A helical leucine of the target sits in the middle of this binding site, ringed by a tryptophan, a threonine, a phenylalanine and a leucine from the binder. The target is bacterial TsaB, the type 1 dimerization subunit of the tRNA (adenosine(37)-N6)-threonylcarbamoyltransferase complex, and the binder is a 122-residue nanobody. All structures and binding effects here are inferred by computation, not measured.

Target sequence: MKLYIDTSDGKKIIVGVDDEKFETEARKEKSQKLLPFIDELLKKQGKKIKDITEIEVNTGPGSYTGLRVGVSVANAIGWALDIPVNGKDIKKGDTVEIKYET

Starting nanobody: EVQLLESGGGEVQPGGSLRLSCAASGFTVSDYIMSWYRQAPGKQREWVSTIFTDDLALYAESVKGRFTISRDNAKNTLYLQMSSLRAEDTAVYYCAKAPDNNEDKPEDLYSWGQGTLVTVKP

In silico complex, binder last:
């Protein structure tokens, strides 16, 4: 099962489960809403966080604060489950970083 | 009524350890996603760690390997064991209960304790 996380927009969170995308409004509460939203979406499908096999996360451009939340959560799940995040092996010290252009 | 009471904060030298506690009432800790957040002076509140109802634990990169989230269901209490503390860990730490569902009620969306101060001396 593939998880997609996009917190680049300052007003919302987008989470994808395989080929389906869902969103919820989140202006200032992204760090509080992201994990419960992921858990709720997976429960509706009879699944758990532990069932995730790979993660894709939006690294930018977008809201810096929002991107940090999404990337931090993606890396944390990747580490806990020993699964790739944006194709990177998190357990070998490769982490997903926010990309910026000045 | 949901109540969260953090304790265990204090002053500690770099490299030291502290164990934070969050005593919960009005709900059963093991039935909910529970989290720790922290807020340093002049900064936004920052996610630290989350434990799921199946005990899967997630950590922010800045605390991974140094902090451990856990709970004691008999005491209805959430813990954060902190070790190898650094000056940048100085903050007020908050225990948080995840919302029950997608109800759009600001005061019910995020249940917080009042926080406990951790100061790591320079």
């Amino acid at each position: 099962m593939k998880l997609y996380i996009d917190t680049s927009d300052g007003k919302k969170i987008i989470v994808g489960v395989d080929d389906e995308k869902f969103e919820t409004e989140a202006r200032k509460e992204k760090s509080q809403k992201l994990l419960p939203f992921i858990d709720e979406l997976l429960k509706k499908q009879g699944k758990k966080i532990k069932d995730i096999t790979e993660i894709e996360v939006n690294t930018g451009p977008g809201s810096y604060t929002g991107l940090r939340v999404g990337v931090s959560v993606a890396n944390a799940i990747g580490w806990a489950l020993d699964i790739p995040v944006n194709g990177k092996d998190i357990k070998k010290g490769d982490t997903v970083e926010i990309k910026y252009e000045t | 009524e949901v109540q969260l009471l953090e304790s265990g904060g204090g002053e500690v030298q770099p490299g030291g350890s502290l164990r934070l506690s969050c005593a919960a009432s009005g709900f059963t800790v093991s039935d909910y996603i529970m989290s720790w957040y922290r807020q340093a002076p002049g900064k936004q509140r920052e996610w630290v760690s989350t434990i799921f109802t199946d005990d899967l634990a997630l950590y922010a990169e800045s605390v991974k390997g140094r902090f451990t989230i856990s709970r004691d269901n008999a005491k209805n209490t959430l813990y954060l064991q902190m070790s190898s503390l650094r000056a940048e860990d100085t903050a007020v730490y908050y225990c948080a209960k995840a919302p029950d569902n997608n109800e759009d009620k600001p005061e019910d969306l995020y249940s917080w304790g009042q926080g406990t101060l951790v100061t790591v001396k320079p």

Numbering runs sequentially along each chain and follows no antibody scheme. The central leucine is target L35, and the binder residues around it are framework W47 and CDR2 residues T50, F52 and L58. CDR2 also reaches target I49, K50 and the helix carrying A76, I77 and L81, while binder Y37, Y110 and W112 gather around target Q32. Each mutant is compared with the parent sequence, meaning the best design so far.

With L56K and L58I in CDR2, the binder is expected to bind far less tightly. In the parent sequence, L56 rests on target I49 and L81, and L58 on target L35, A76 and I77. The mutant has no reliable pose. A charge or a differently branched side chain could each disturb this nonpolar patch, but their effects cannot be separated here.

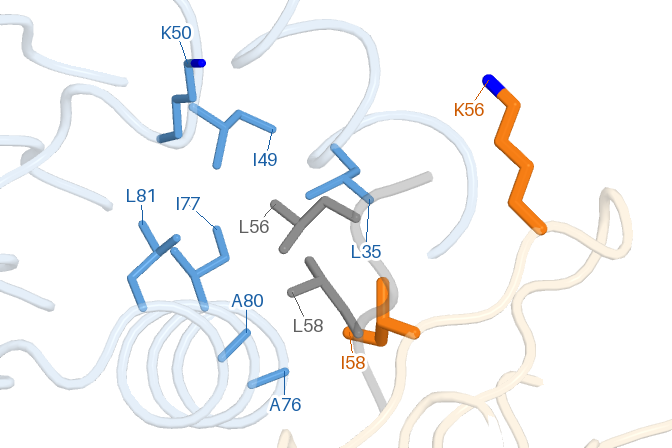
Binder L56K and L58I near target L35, I49, A76, I77 and L81, with old side chains gray, new ones orange and target residues blue. Dashes in these pictures mark polar contacts in a single prediction; the discussion ignores those that don't recur across predictions.

D54Q versus the parent sequence in predicted binding: advantage to the parent. The CDR2 aspartate forms a salt bridge with target K50. Glutamine instead lies against target K48 and hydrogen-bonds to K50 through its own backbone. Elsewhere, binder L56 gains contact with target A80, and binder Y37 loses its hydrogen bond to the target Q32 backbone. The new contacts apparently do not repay the losses.

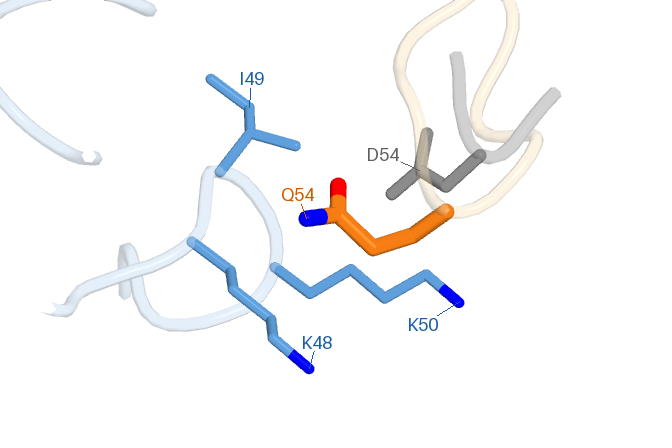
Binder D54Q beside target K48, I49 and K50.

Bottom line on L58M: much poorer predicted binding. Leucine fits among target L35, A76 and I77, whereas the methionine mutant cannot be placed with confidence. Both side chains are nonpolar, which suggests that this pocket also selects for shape.

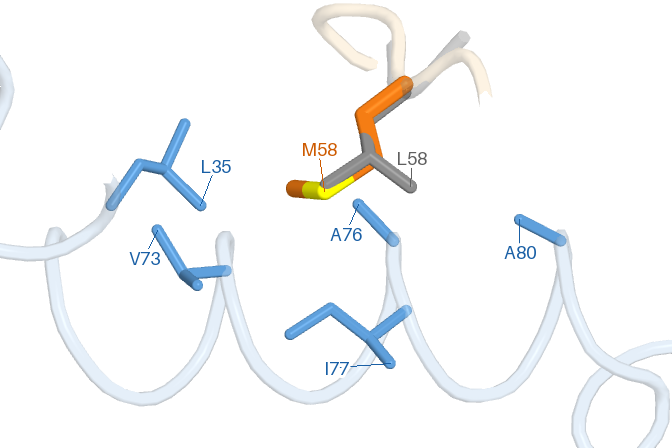
Binder L58M among target L35, V73, A76, I77 and A80.

Computed for A57I with Y110A: essentially unaltered binding to the target. CDR2 position 57 only grazes target A80 with either side chain. In CDR3, alanine gives up the tyrosine's packing against target E29 and Q32, and binder Y37 loses its hydrogen bond to Q32. The contacts do not explain why this costs so little. Neither mutation is kept.

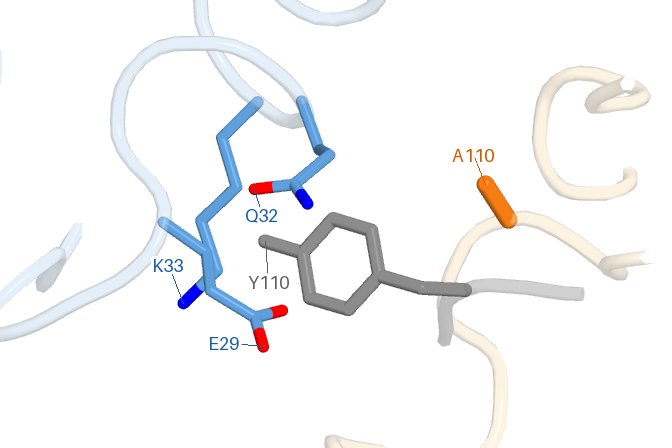
Binder Y110A near target E29, Q32 and K33.

Y59M and its modelled consequence for complex formation: no real difference. Although next to L58 in CDR2, this position only brushes target A76 as tyrosine or methionine, so there is probably little to gain or lose. The starting nanobody remains the parent sequence.

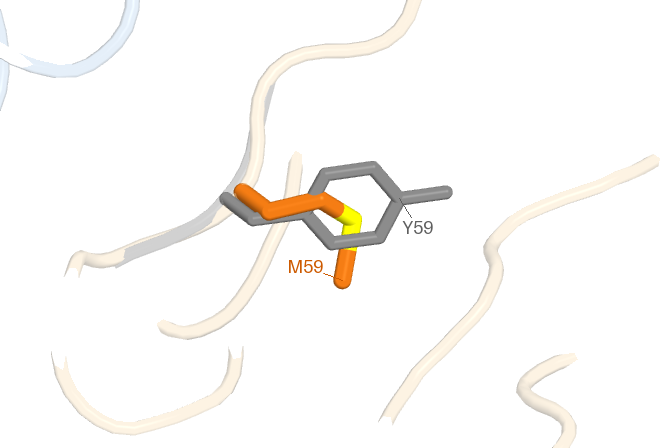
Binder Y59M, with no target residue close enough to draw.

With L58K, the binder is expected to bind far less tightly. No dependable pose emerges to replace the leucine's packing against target L35, A76 and I77. Lysine would bring a charged amine into a nonpolar pocket, where shedding its water is likely to be costly.

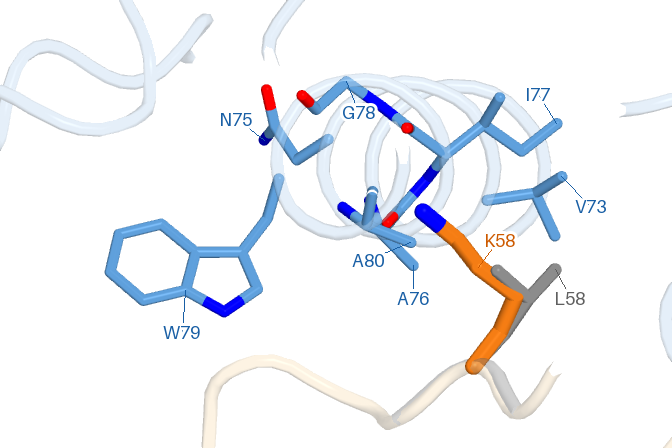
Binder L58K, laid onto the parent's pose, near target V73, A76, I77 and A80.

E107R versus the parent sequence in predicted binding: advantage to the mutant. Neither glutamate nor arginine holds a steady target contact at this CDR3 position, so direct contacts do not explain the gain. Reversing a charge in an acidic loop may ease its approach to target D39 and E40. E107R is carried forward, and some contacts differ in the new parent's model.

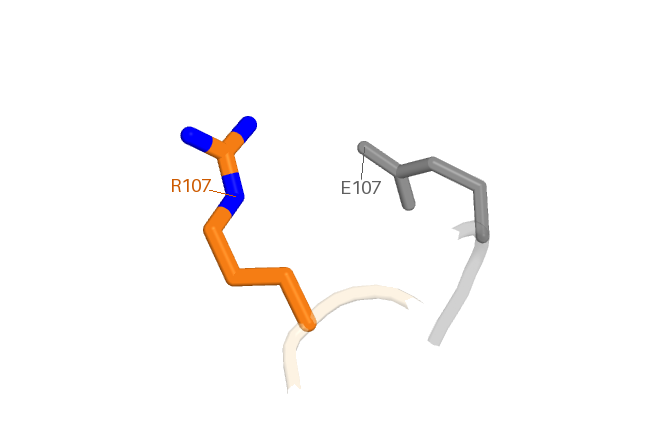
Binder E107R, with the old binder laid onto the new pose and no target residue near enough to show.

Bottom line on E103Y with L109I, both in CDR3: poorer predicted binding. E103 only skims target E40, while tyrosine lies against E40 and K44. Position 109 has no lasting contact before or after. The added packing does not account for the loss, and neither mutation can be blamed alone.

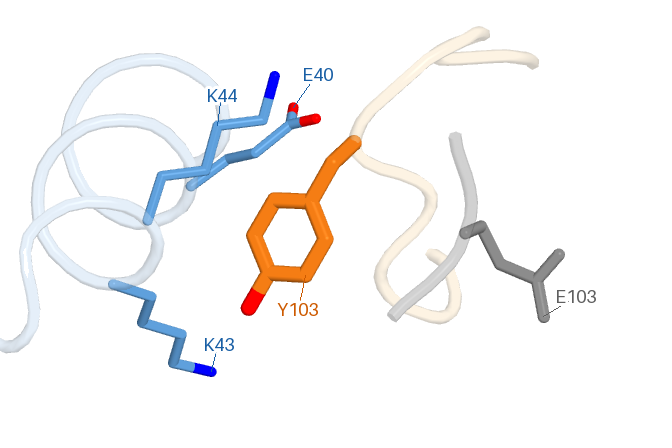
Binder E103Y near target E40, K43 and K44, with the old binder laid onto the new pose.

Computed for D54G: much weaker binding to the target. In this parent, the aspartate leans on target K50. Glycine holds no contact, binder L56 also loses K50, and the pose shifts. As with glutamine, a negative charge near the target's lysines is gone, and glycine may also loosen the CDR2 turn.

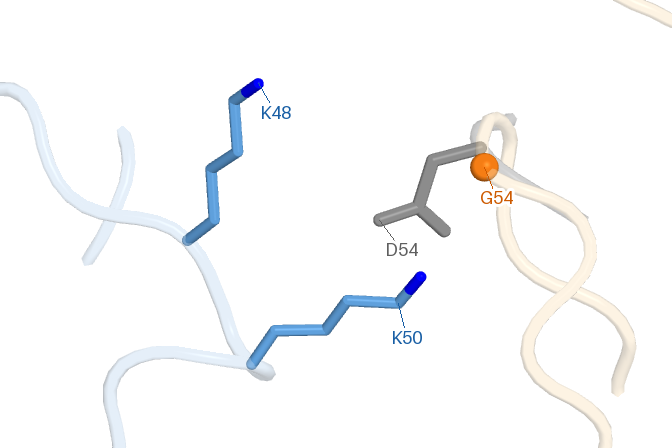
Binder D54G beside target K48 and K50.

A98W with E103N, and the modelled consequence for complex formation: a large loss. At the base of CDR3, A98 touches target P36, and tryptophan extends to L35 and D39 as well. Binder I33 and F52 both lose D39, and F52 also loses L35, although the binder R45 backbone gains a hydrogen bond to target S31. N103 only grazes target E40 and K44. The indole plausibly crowds out its neighbours, but it is not tested alone.

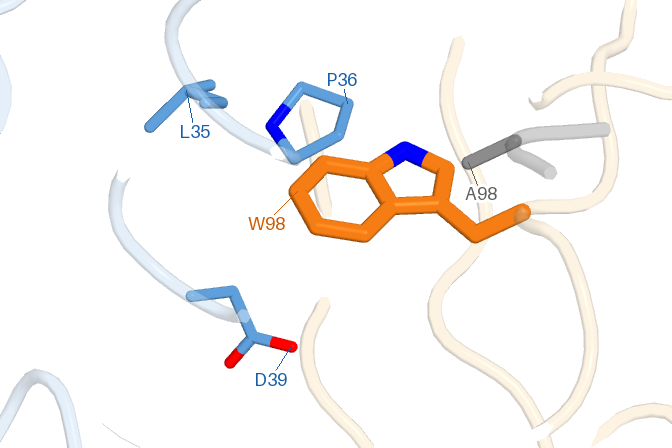
Binder A98W near target L35, P36 and D39.

With N101R and Y110Q in CDR3, the binder is expected to bind less tightly. Arginine turns a glancing contact with target E40 into packing and a salt bridge, and binder D54 picks up target K48. Glutamine, however, hardly reaches target Q32, where the tyrosine both packs and hydrogen-bonds to the backbone. That loss may outweigh the gains, though the tolerated Y110A pair makes this reading uncertain.

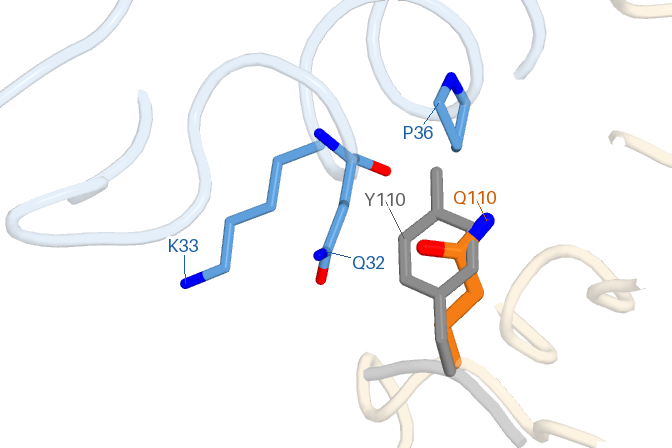
Binder Y110Q near target Q32, K33 and P36.

L109V versus the parent sequence in predicted binding: about a tie. Neither side chain stays in contact with the target, so shortening this CDR3 residue seems to remove nothing useful. Leucine stays.

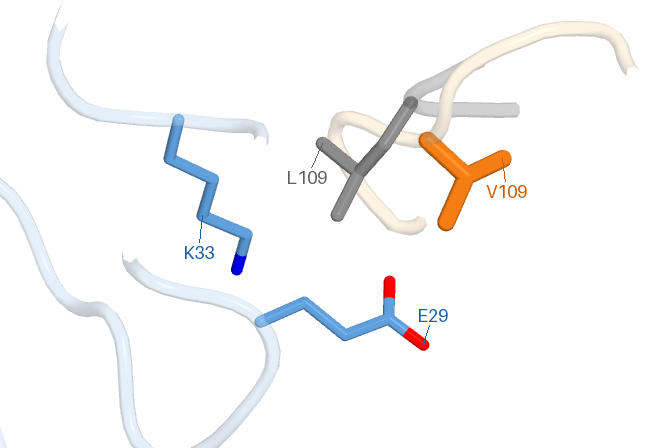
Binder L109V near target E29 and K33.

Bottom line on Y110N: much poorer predicted binding. The parent's tyrosine packs against target Q32 and hydrogen-bonds to its backbone, while the mutant has no trustworthy pose. Since alanine is tolerated here alongside A57I, losing the ring may not be the whole cause. A polar amide may itself suit this position badly.

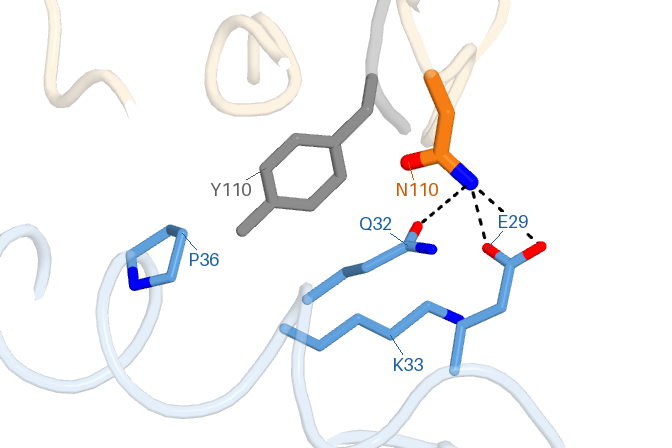
Binder Y110N near target E29, Q32, K33 and P36.

Computed for L56Q: much weaker binding to the target. The CDR2 leucine covers target I49, K50 and L81, and with glutamine the binder's placement becomes uncertain. An amide probably finds few hydrogen-bond partners against I49 and L81, a reading that also fits the mutant containing L56K.

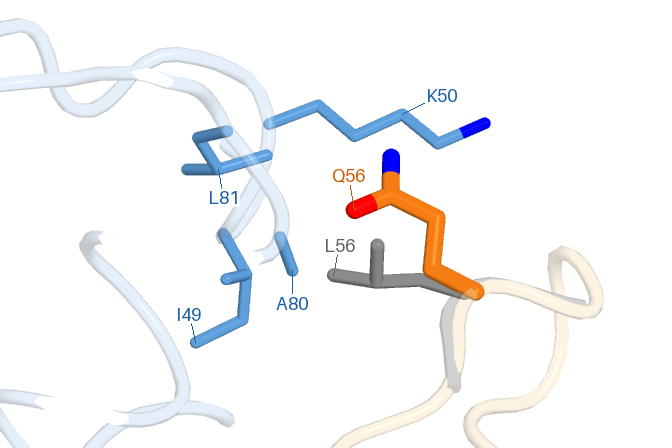
Binder L56Q, laid onto the parent's pose, near target I49, K50, A80 and L81.

I33L with P99N, and the modelled consequence for complex formation: a gain. In CDR1, leucine keeps the isoleucine's contact with target D39 and adds the central L35. CDR3 position 99 makes no steady contact either way. Binder D54 also gains packing against target K48 and backbone-mediated hydrogen bonds with K50. Better coverage of L35 or a freer CDR3 backbone could contribute, and both mutations are carried forward.

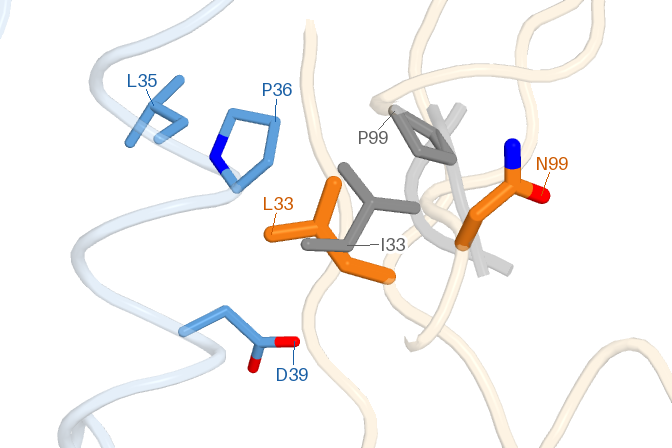
Binder I33L and P99N with target L35, P36 and D39.

With L109F, the binder is expected to bind more tightly. In the current parent, L109 reaches only target K33. Phenylalanine spans target T24, K33, P36 and F37, suggesting that the broad ring fills a surface that the smaller aliphatic side chains leave open. L109F joins the parent sequence.

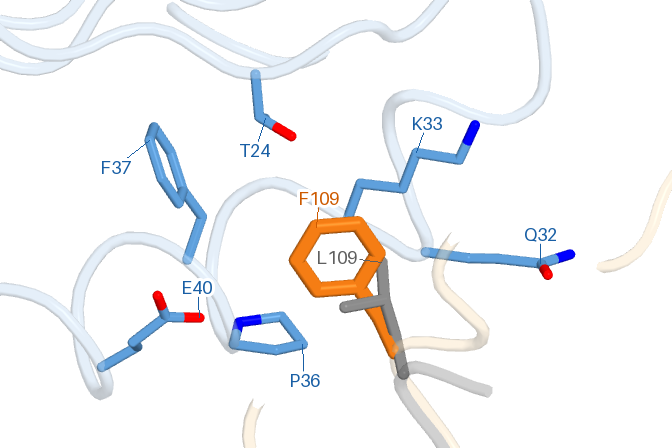
Binder L109F among target T24, K33, P36 and F37.

L58W versus the parent sequence in predicted binding: a large advantage to the parent. Leucine still sits among target L35, A76 and I77, and the tryptophan mutant finds no convincing pose. The indole is probably too bulky for the space between these helices.

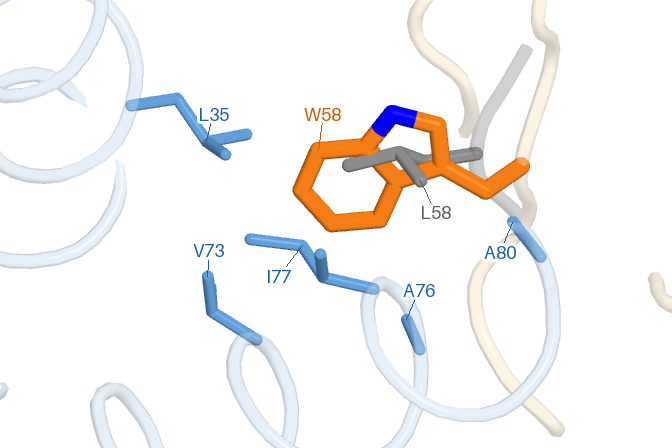
Binder L58W among target L35, V73, A76, I77 and A80.

Bottom line on L56V with Y110W: predicted binding about unaffected. Valine keeps target I49 and L81 but lets go of K50 and A80. Tryptophan retains the tyrosine's present packing against target Q32 and P36 and adds a hydrogen bond to the Q32 backbone. Binder Y37 loses its packing against target S31, and binder F109 loses target T24. Gains and losses may cancel, or all may be minor. Neither mutation is kept.

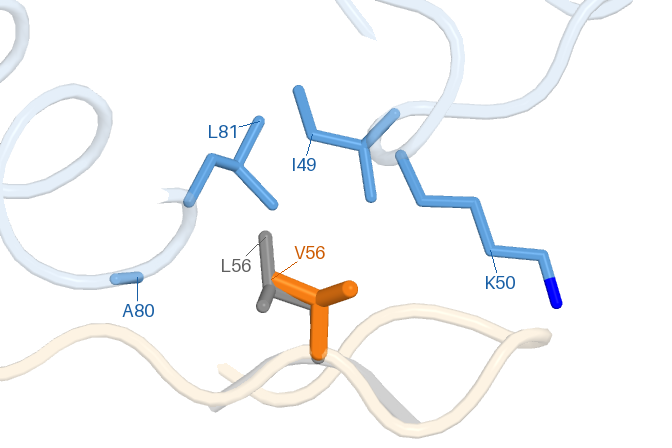
Binder L56V near target I49, K50, A80 and L81.

The best design of the series carries I33L, P99N, E107R and L109F. It is predicted to bind far better than the start, and its interface is modelled with confidence.

Final nanobody: EVQLLESGGGEVQPGGSLRLSCAASGFTVSDYLMSWYRQAPGKQREWVSTIFTDDLALYAESVKGRFTISRDNAKNTLYLQMSSLRAEDTAVYYCAKANDNNEDKPRDFYSWGQGTLVTVKP

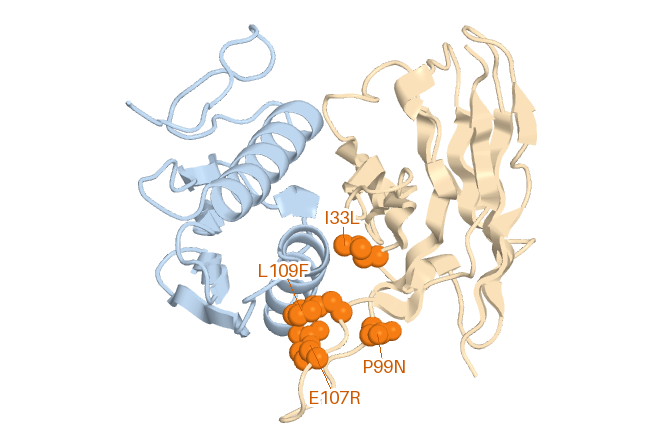
The whole final complex, with the target pale blue, the binder pale orange and side chains that differ from the start as orange spheres.

The predictions favor a binder that covers target L35 and the neighbouring helix with well-fitted nonpolar side chains. Binder L33, W47, T50, F52 and L58 share that work, and at position 58 leucine is strongly preferred over methionine, lysine and tryptophan. Binder position 56 favors a nonpolar residue against target I49 and L81: leucine, or valine when paired with Y110W. At position 109, phenylalanine is favored, reaching across target K33, P36 and F37.

Around this core, the models favor aspartate at binder position 54 beside target K48 and K50, and arginine at 107. In the final complex, R107 forms a salt bridge with target E40, to which binder N101 also hydrogen-bonds. Binder aromatics Y37, Y110 and W112 surround target Q32, although the ring at 110 is dispensable in one double mutant. The predictions argue against polar side chains at 56 and 58, glutamine or glycine at 54, an amide at 110 and, less certainly, bulk at 98 that displaces neighbours from target L35 and D39.